# A nanobody against the endoribonuclease YoeB

A tryptophan on the first strand of YoeB, a bacterial endoribonuclease, is the only aromatic residue in the site examined here. Beside it lie several aliphatic side chains and a helical surface rich in lysines and acids. The binder is a nanobody of 120 residues.

Target sequence: MELRWSKNALKDIEYWKKTDSTKVKRIKELINNIVDSPYEGIGKPEPLRFEWTGYWSRRINSEHRLIYKYNEQYIEIVSCRYHYGK

Starting nanobody: QVQLQESGGGLVQAGGSLRLSCAASGSDVSDLVIDWDRQAPGKQRELVATIFKRNVVSYADSVKGRFTISRDNAKNTVYLQMNSLKPEDTAVYYCNADDPRSRSPNSLYWGQGTQVTVSS

Backbone model:
């Protein structure tokens, strides 16, 4: 199984590496949990709606979310900064 | 306390192969998230590959299809197999570890780096 970073997610993780490595650690913790349990676990997993149907969120903290999609072949990280849910 | 020791760097001709090793002590590599990063002179550090639980792997687009990250739990070592090397792959390569079970906010464990030089 492969983990893929979108272009936006790459910008977000590079931002965190430069500004706050504790977010990098939290994001890796969330990804390990997604690997074990894609739709349950830490970070209050929630499905997204509307144009984001099929994507899920996990809380990095109160302000920031990890947005991802899981299927049989890969995990796609779409965003790991800011709050996308509406 | 986790310690990392990198090895396997060197000088190689374009199109050649190298295997980098990241030997861990102080924790089992099966419990760690391991990255390979690289830094070329005058450039920012770049994530090359990551290995997560259950051997879920991620690669930078620039190395996908040419590099393979793997884990050998018996030797407590993570490898980066680098094939079809290009001059653009010339950099110091670093392994680092994050223990997601650690409560420390900065539990990144960096090795000293290993130089890879690819000549044309």
């Amino acid at each position: 199984m492969e983990l893929r970073w979108s272009k936006n997610a790459l910008k977000d993780i590079e931002y965190w590496k430069k500004t706050d490595s504790t977010k990098v650690k939290r994001i890796k913790e969330l990804i390990n949990n997604i690997v074990d349990s894609p739709y349950e676990g830490i970070g209050k997993p929630e499905p997204l709606r509307f144009e984001w149907t099929g994507y899920w969120s996990r809380r990095i903290n109160s302000e920031h979310r990890l947005i991802y999609k899981y299927n049989e072949q890969y995990i796609e990280i779409v965003s790991c900064r800011y709050h996308y849910g509406k | 306390q986790v310690q990392l020791q990198e090895s396997g760097g060197g000088l190689v001709q374009a199109g050649g192969s190298l295997r980098l090793s990241c030997a861990a002590s102080g924790s089992d590599v099966s419990d760690l998230v391991i990255d390979w990063d690289r830094q070329a002179p005058g450039k920012q550090r770049e994530l090359v590959a990551t290995i997560f639980k259950r051997n879920v792997v991620s690669y930078a687009d620039s190395v996908k299809g040419r590099f393979t990250i793997s884990r050998d739990n018996a030797k407590n070592t993570v490898y980066l197999q680098m094939n079809s090397l290009k001059p653009e792959d010339t950099a110091v390569y670093y392994c680092n570890a994050d223990d997601p079970r650690s409560r420390s906010p900065n539990s990144l464990y960096w090795g000293q780096g290993t130089q890879v030089t690819v000549s044309s």

Structures and outcomes are all computed, not measured, with each edit's effect inferred from a prediction of the complex. Residues are numbered sequentially along each chain, without an antibody scheme.

In the starting model, the nanobody's CDR2 meets the target's Met1, Leu3, Ile31 and Val35, while CDR1 and CDR3 face the target's Lys25, Lys28 and Glu29. Each candidate is compared with the baseline, the best design up to that point.

## S58I

The predicted effect of S58I on binding is strongly negative. The nanobody's Ser58, in CDR2, rests against the target's Leu3 and hydrogen-bonds to its backbone. With isoleucine, the model finds no reliable placement for the binder. A side chain that branches so near the backbone may crowd this close approach.

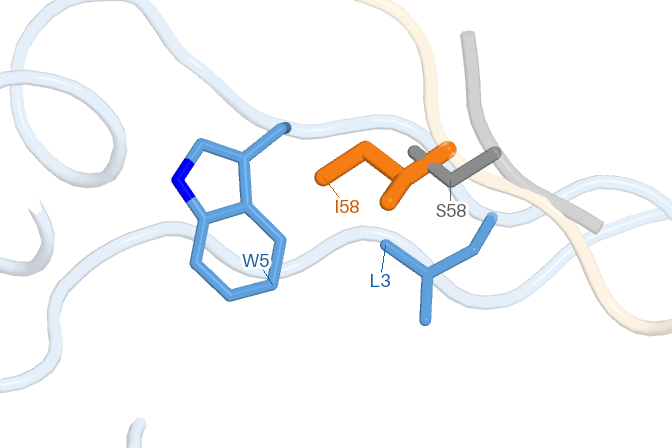
S58I beside the target's Leu3 and Trp5, with the old side chain gray, the new one orange and target residues blue. The close-ups each come from a single predicted structure, whose polar contacts are dashed; the discussion ignores those that don't recur across predictions.

## F52L

Judged against the baseline, the F52L variant's modelled hold is neither firmer nor looser. Phe52 of CDR2 lies against the target's Leu3, Lys28 and Ile31. Leucine keeps the two hydrophobic partners and gives up Lys28, while the binder's Asp35 gains a salt bridge to the target's Lys17. The changes appear to balance, and phenylalanine stays.

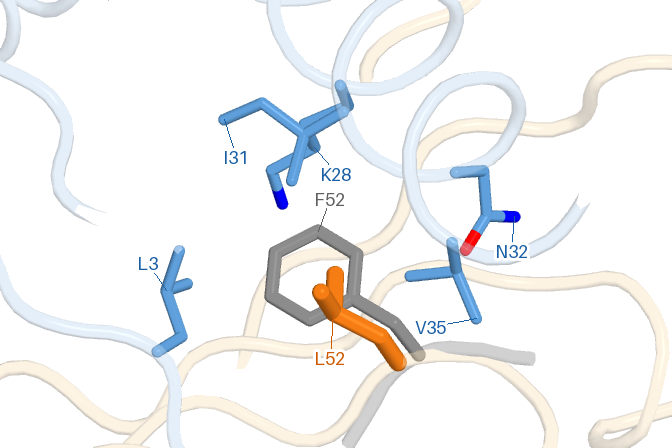
F52L among the target's Leu3, Lys28, Ile31, Asn32 and Val35.

## R54F

As for R54F, the binder is predicted to bind far worse. Arg54 of CDR2 leans on the target's Val35, a seemingly reasonable partner for phenylalanine, yet the edit leaves no dependable model of the complex. The rigid ring may fit poorly where a flexible chain adapts, though this one contact cannot explain so large a loss.

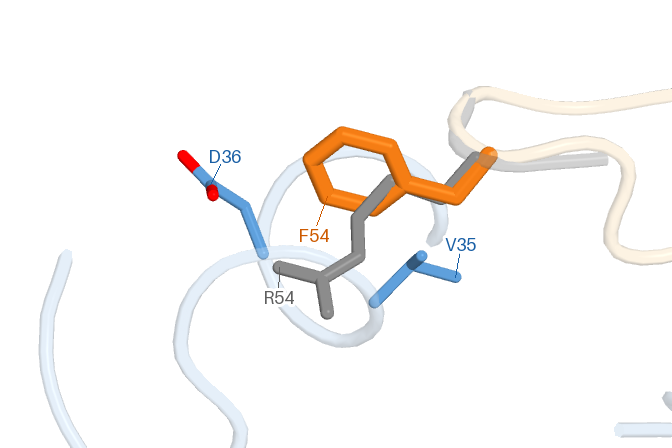
R54F near the target's Val35 and Asp36.

## V56A

The computed effect of V56A on binding is negative. Val56 of CDR2 spans the target's Met1 and Val35, whereas alanine reaches only Val35. The binder's Ser58 also loses its hydrogen bond to the target's Leu3. Removing two methyl groups probably leaves this hydrophobic patch less well covered.

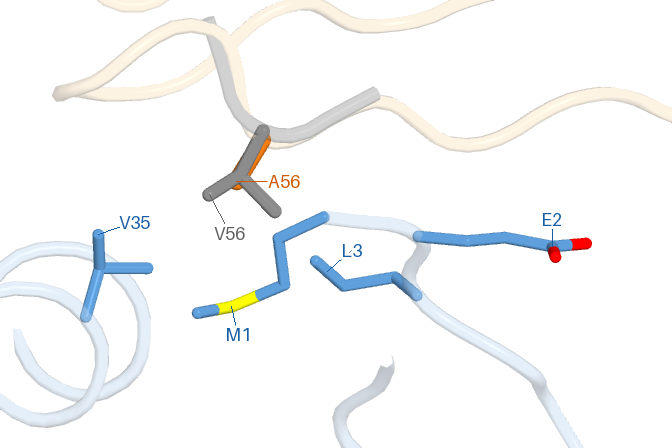
V56A with the target's Met1, Glu2, Leu3 and Val35.

## V57A

Against the baseline, the V57A variant's predicted hold is firmer. This CDR2 position hydrogen-bonds to the target's Leu3 backbone to backbone, and alanine preserves that bond. The neighbouring Val56 now touches Leu3 too, although the Ser58 hydrogen bond disappears. The smaller side chain may let CDR2 settle better along the strand. V57A joins the baseline.

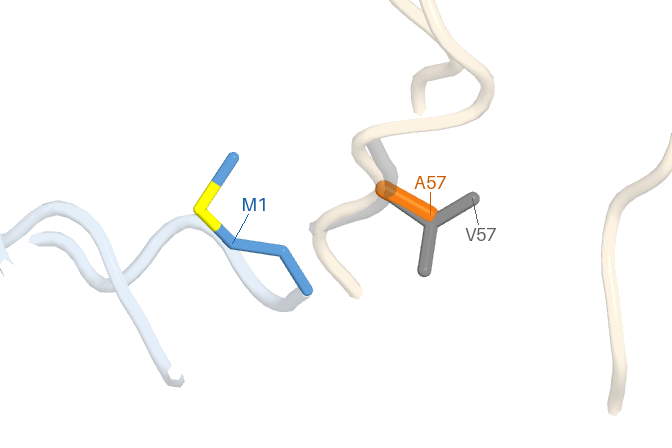
V57A near the target's Met1.

## D35N

With D35N, the binder is expected to bind worse. Asp35 of CDR1 forms a salt bridge with the target's Lys28, which the similarly sized but neutral asparagine scarcely reaches. The binder's Asp98 takes up a bridge to that lysine, apparently without making good the loss. Negative charge seems to matter at position 35.

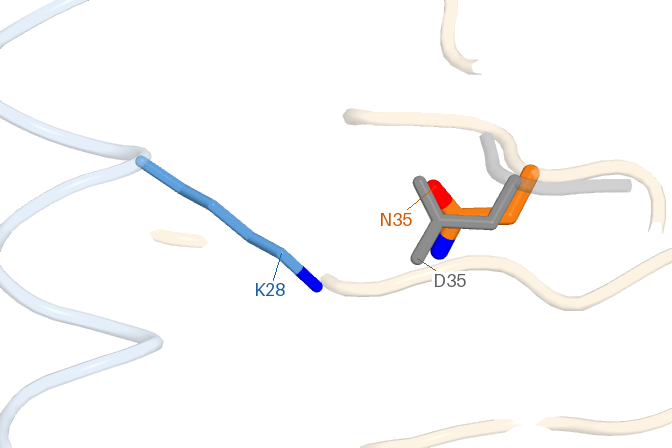
D35N opposite the target's Lys28.

## S58A

The predicted effect of S58A is positive. In this baseline Ser58 has already lost its hydrogen bond and merely touches the target's Leu3, so its hydroxyl may be a liability in nonpolar surroundings. Alanine contacts both Leu3 and Trp5, and the binder's Asp35 and Asp37 gain salt bridges to the target's Lys17. The edit is carried forward with V57A.

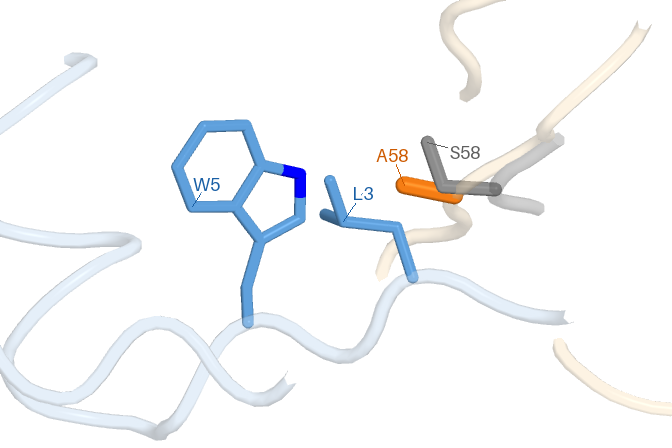
S58A against the target's Leu3 and Trp5.

## P100N

The P100N variant's modelled hold is about as firm as the baseline's. Pro100 of CDR3 sits against the target's Glu29. Asparagine keeps that contact and adds a hydrogen bond to the Glu29 backbone. The new bond may only repay the cost of stripping water from the amide or of loosening the loop. Proline is retained.

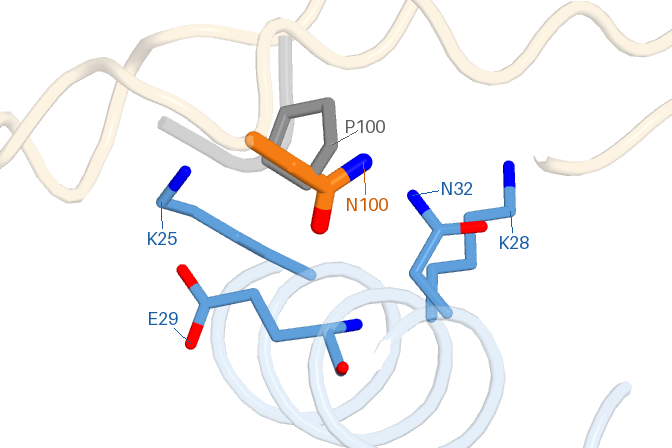
P100N with the target's Lys25, Lys28, Glu29 and Asn32.

## P105S

As for P105S, the binder is predicted to bind about as well as before. Pro105 of CDR3 only grazes the target's Ser21 and Thr22, and serine grazes Ser21 alone. The binder's Ser107 loses a hydrogen bond to the target's Lys25 at no evident cost. The position appears peripheral, and the baseline stands.

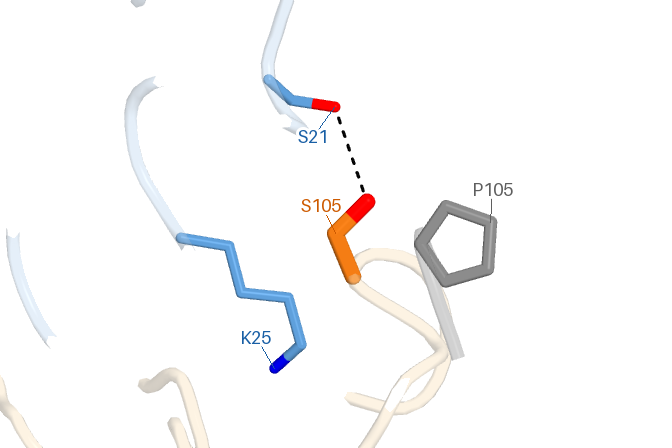
P105S near the target's Ser21 and Lys25, with the old binder overlaid on the new pose.

## F52Q

The computed effect of F52Q is strongly negative. The phenylalanine ring covers the target's Leu3, Ile31 and Lys28, and with glutamine no credible binding arrangement emerges. Since leucine is tolerated in the starting design, the likely difficulty is burying a polar amide against hydrophobic side chains.

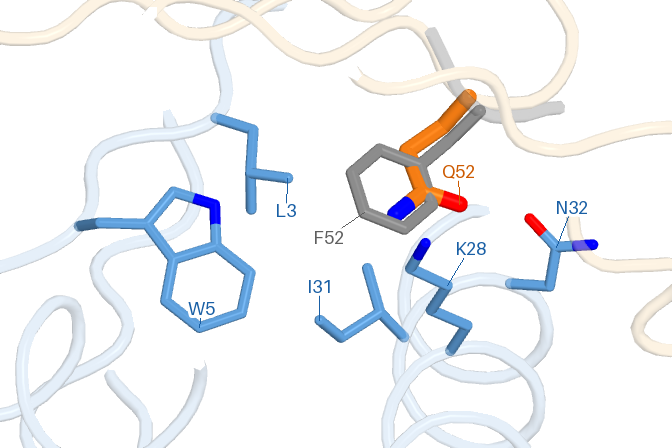
F52Q among the target's Leu3, Trp5, Lys28, Ile31 and Asn32.

## D98V

Judged against the baseline, the D98V variant's predicted hold is firmer. Asp98 of CDR3 lies against the target's Lys25 and Lys28 and forms a salt bridge with Lys25. Valine gives up the bridge but touches both lysines, whose long hydrocarbon stems can suit a nonpolar partner.

Elsewhere, the binder's Phe52 trades Lys28 for Trp5, its framework Arg45 pairs with the target's Glu14, and two CDR3 hydrogen bonds to Lys25 vanish. The gain may therefore owe something to a shift across the interface. The baseline becomes V57A/S58A/D98V.

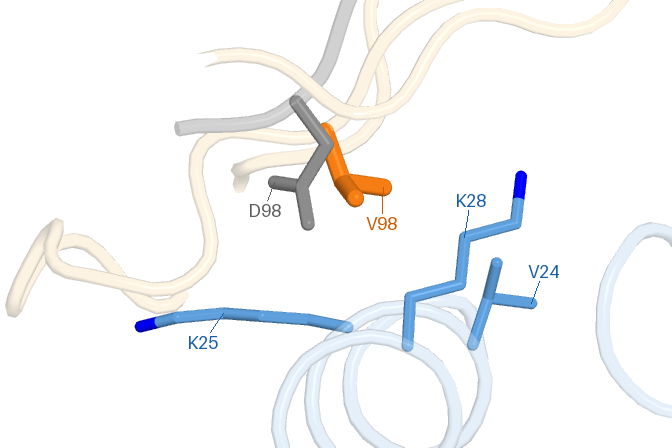
D98V beside the target's Val24, Lys25 and Lys28.

## F52L in the V57A/S58A/D98V background

With F52L in this setting, the binder is expected to bind worse. Phe52 now reaches the target's Trp5 as well as Leu3 and Ile31, and leucine misses the tryptophan. The binder also loses its Ala57 backbone bond to Leu3 and its Arg54 contact with Val35, and new hydrogen bonds elsewhere do not appear to compensate. An edit that is neutral in one background can be costly in another, here perhaps because the ring has acquired an aromatic partner.

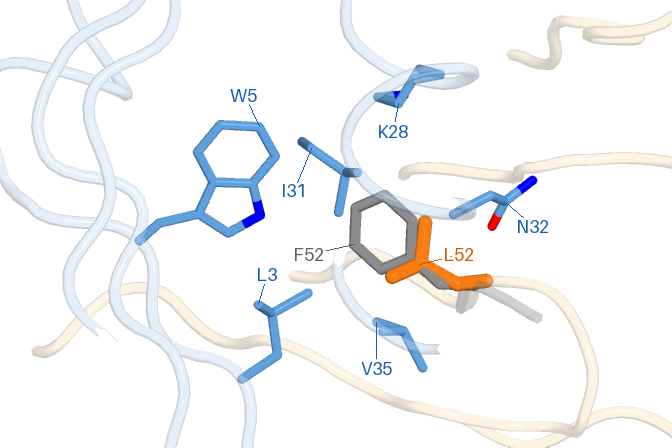
F52L with the target's Leu3, Trp5, Lys28, Ile31, Asn32 and Val35.

## T50V

The predicted effect of T50V is negative. Thr50 of CDR2 just brushes the target's Trp5, and valine, with a methyl in place of the hydroxyl, does no more. The binder's Phe52 slips from Trp5 back to Lys28, and its Leu108 leaves the target's Lys17. The hydroxyl may help maintain the local arrangement, though its direct contacts do not show how.

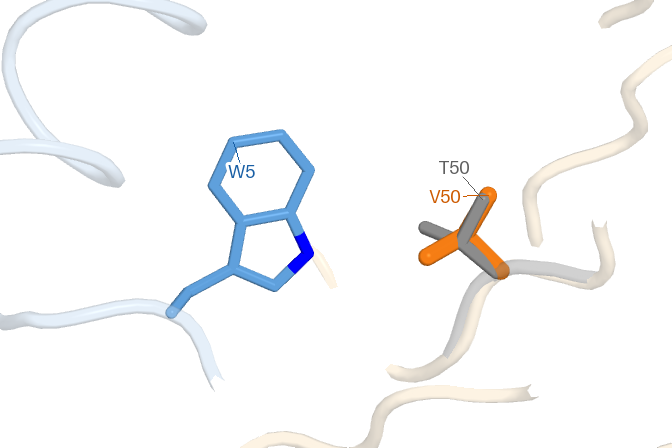
T50V beside the target's Trp5.

## A58M

The A58M variant's computed hold is neither firmer nor looser than the baseline's. Ala58 by now touches only the target's Leu3. Methionine reaches Trp5 too, but the binder's Leu47 and Phe52 lose that tryptophan, and the bridge from Arg45 to the target's Glu14 breaks. One contact seems to replace others, and alanine stays. Tolerance of methionine suggests that isoleucine's problem is branching more than size, although the backgrounds differ.

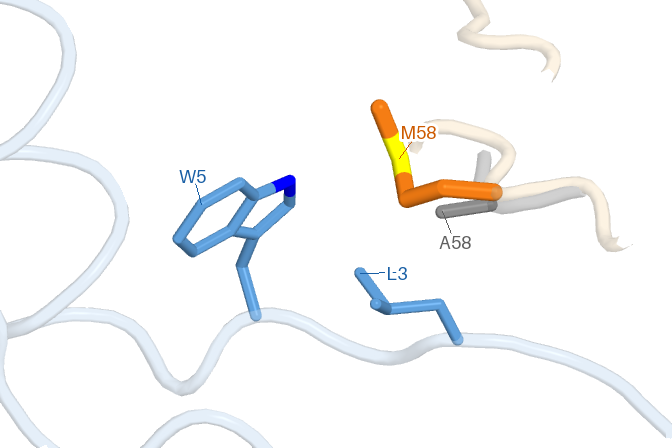
A58M against the target's Leu3 and Trp5.

## K53P

As for K53P, the binder is predicted to bind worse. Lys53 of CDR2 forms a salt bridge with the target's Asp36 and a backbone hydrogen bond to Asn32, and lies against both. Proline has neither a charge nor a backbone NH, and makes only faint contact with Asn32. Nearby, Phe52, Arg54 and Ala57 each lose an interaction, suggesting a disturbance along the loop.

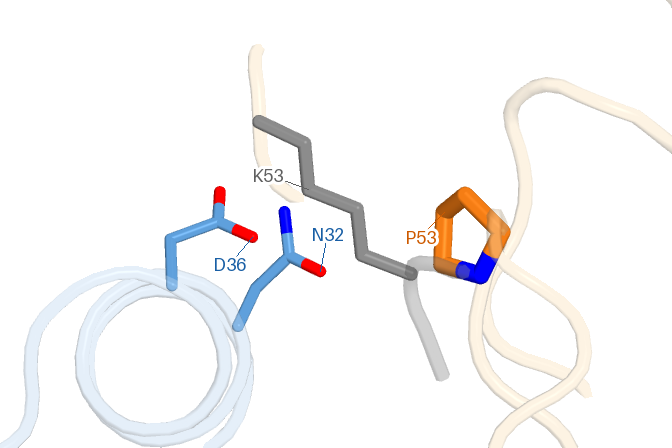
K53P opposite the target's Asn32 and Asp36.

## T50L

The modelled effect of T50L is strongly negative. Leucine makes real contact with the target's Trp5, which Thr50 hardly touches. Yet, as with valine, the binder's Phe52 leaves Trp5 and its Leu108 leaves Lys17, and this time Arg45 also parts from the target's Glu14. Both replacements remove the hydroxyl, and leucine's extra bulk may compound that loss by crowding the tryptophan.

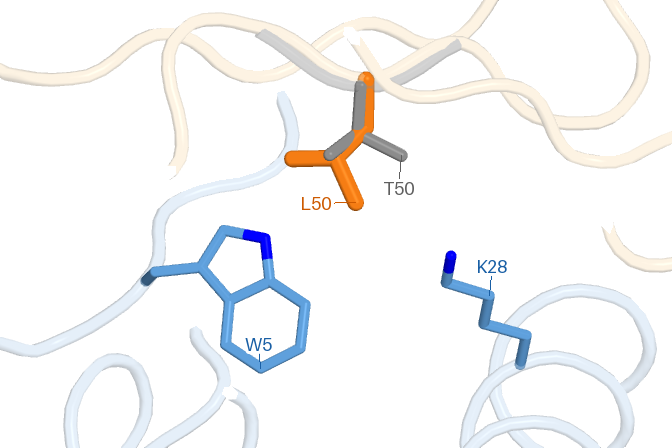
T50L with the target's Trp5 and Lys28.

## The resulting design

The best design is V57A/S58A/D98V, predicted to bind far better than the starting nanobody and modelled with a confident interface.

Final nanobody: QVQLQESGGGLVQAGGSLRLSCAASGSDVSDLVIDWDRQAPGKQRELVATIFKRNVAAYADSVKGRFTISRDNAKNTVYLQMNSLKPEDTAVYYCNAVDPRSRSPNSLYWGQGTQVTVSS

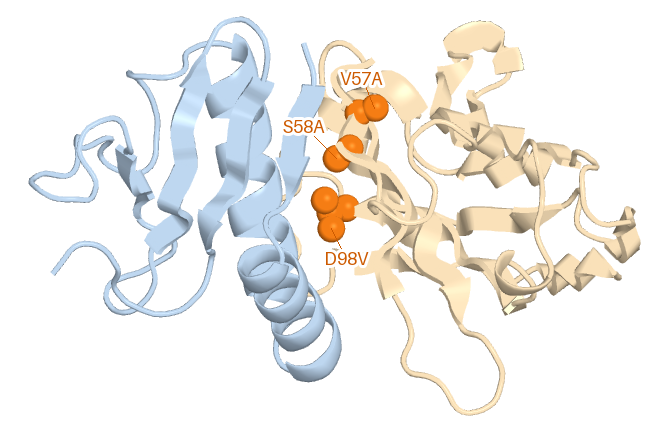
The whole final complex, with the target pale blue, the binder pale orange and the side chains that differ from the start as orange spheres.

## What YoeB asks of a binder

The predictions favor hydrophobic cover for the target's Leu3, Trp5 and Ile31, best supplied among the residues tried by the binder's Phe52. Val56 covers the target's Met1 and Val35, while framework Leu47 meets Trp5 and Leu10. Along the target's first strand, small side chains do well: Ala57 keeps the backbone bond to Leu3, and Ala58 fits beside it.

On the helical surface, the models favor selective charge pairing. The binder's Asp35 engages the target's Lys17 and Lys28, and its Lys53 engages Asp36. Its Arg45 and Lys64 pair with Glu14 and Glu2, although neither is tested by an edit. At position 98, valine against the stems of the target's Lys25 and Lys28 is preferred to aspartate. Positions 100 and 105 tolerate the polar replacements tried, without gain.

The predictions argue against glutamine or, in the final background, leucine at binder position 52, and against asparagine at 35, proline at 53, phenylalanine at 54, alanine at 56 and isoleucine at 58. They also favor threonine over valine or leucine at 50, since a new contact with Trp5 appears to be worth little when it displaces those already there.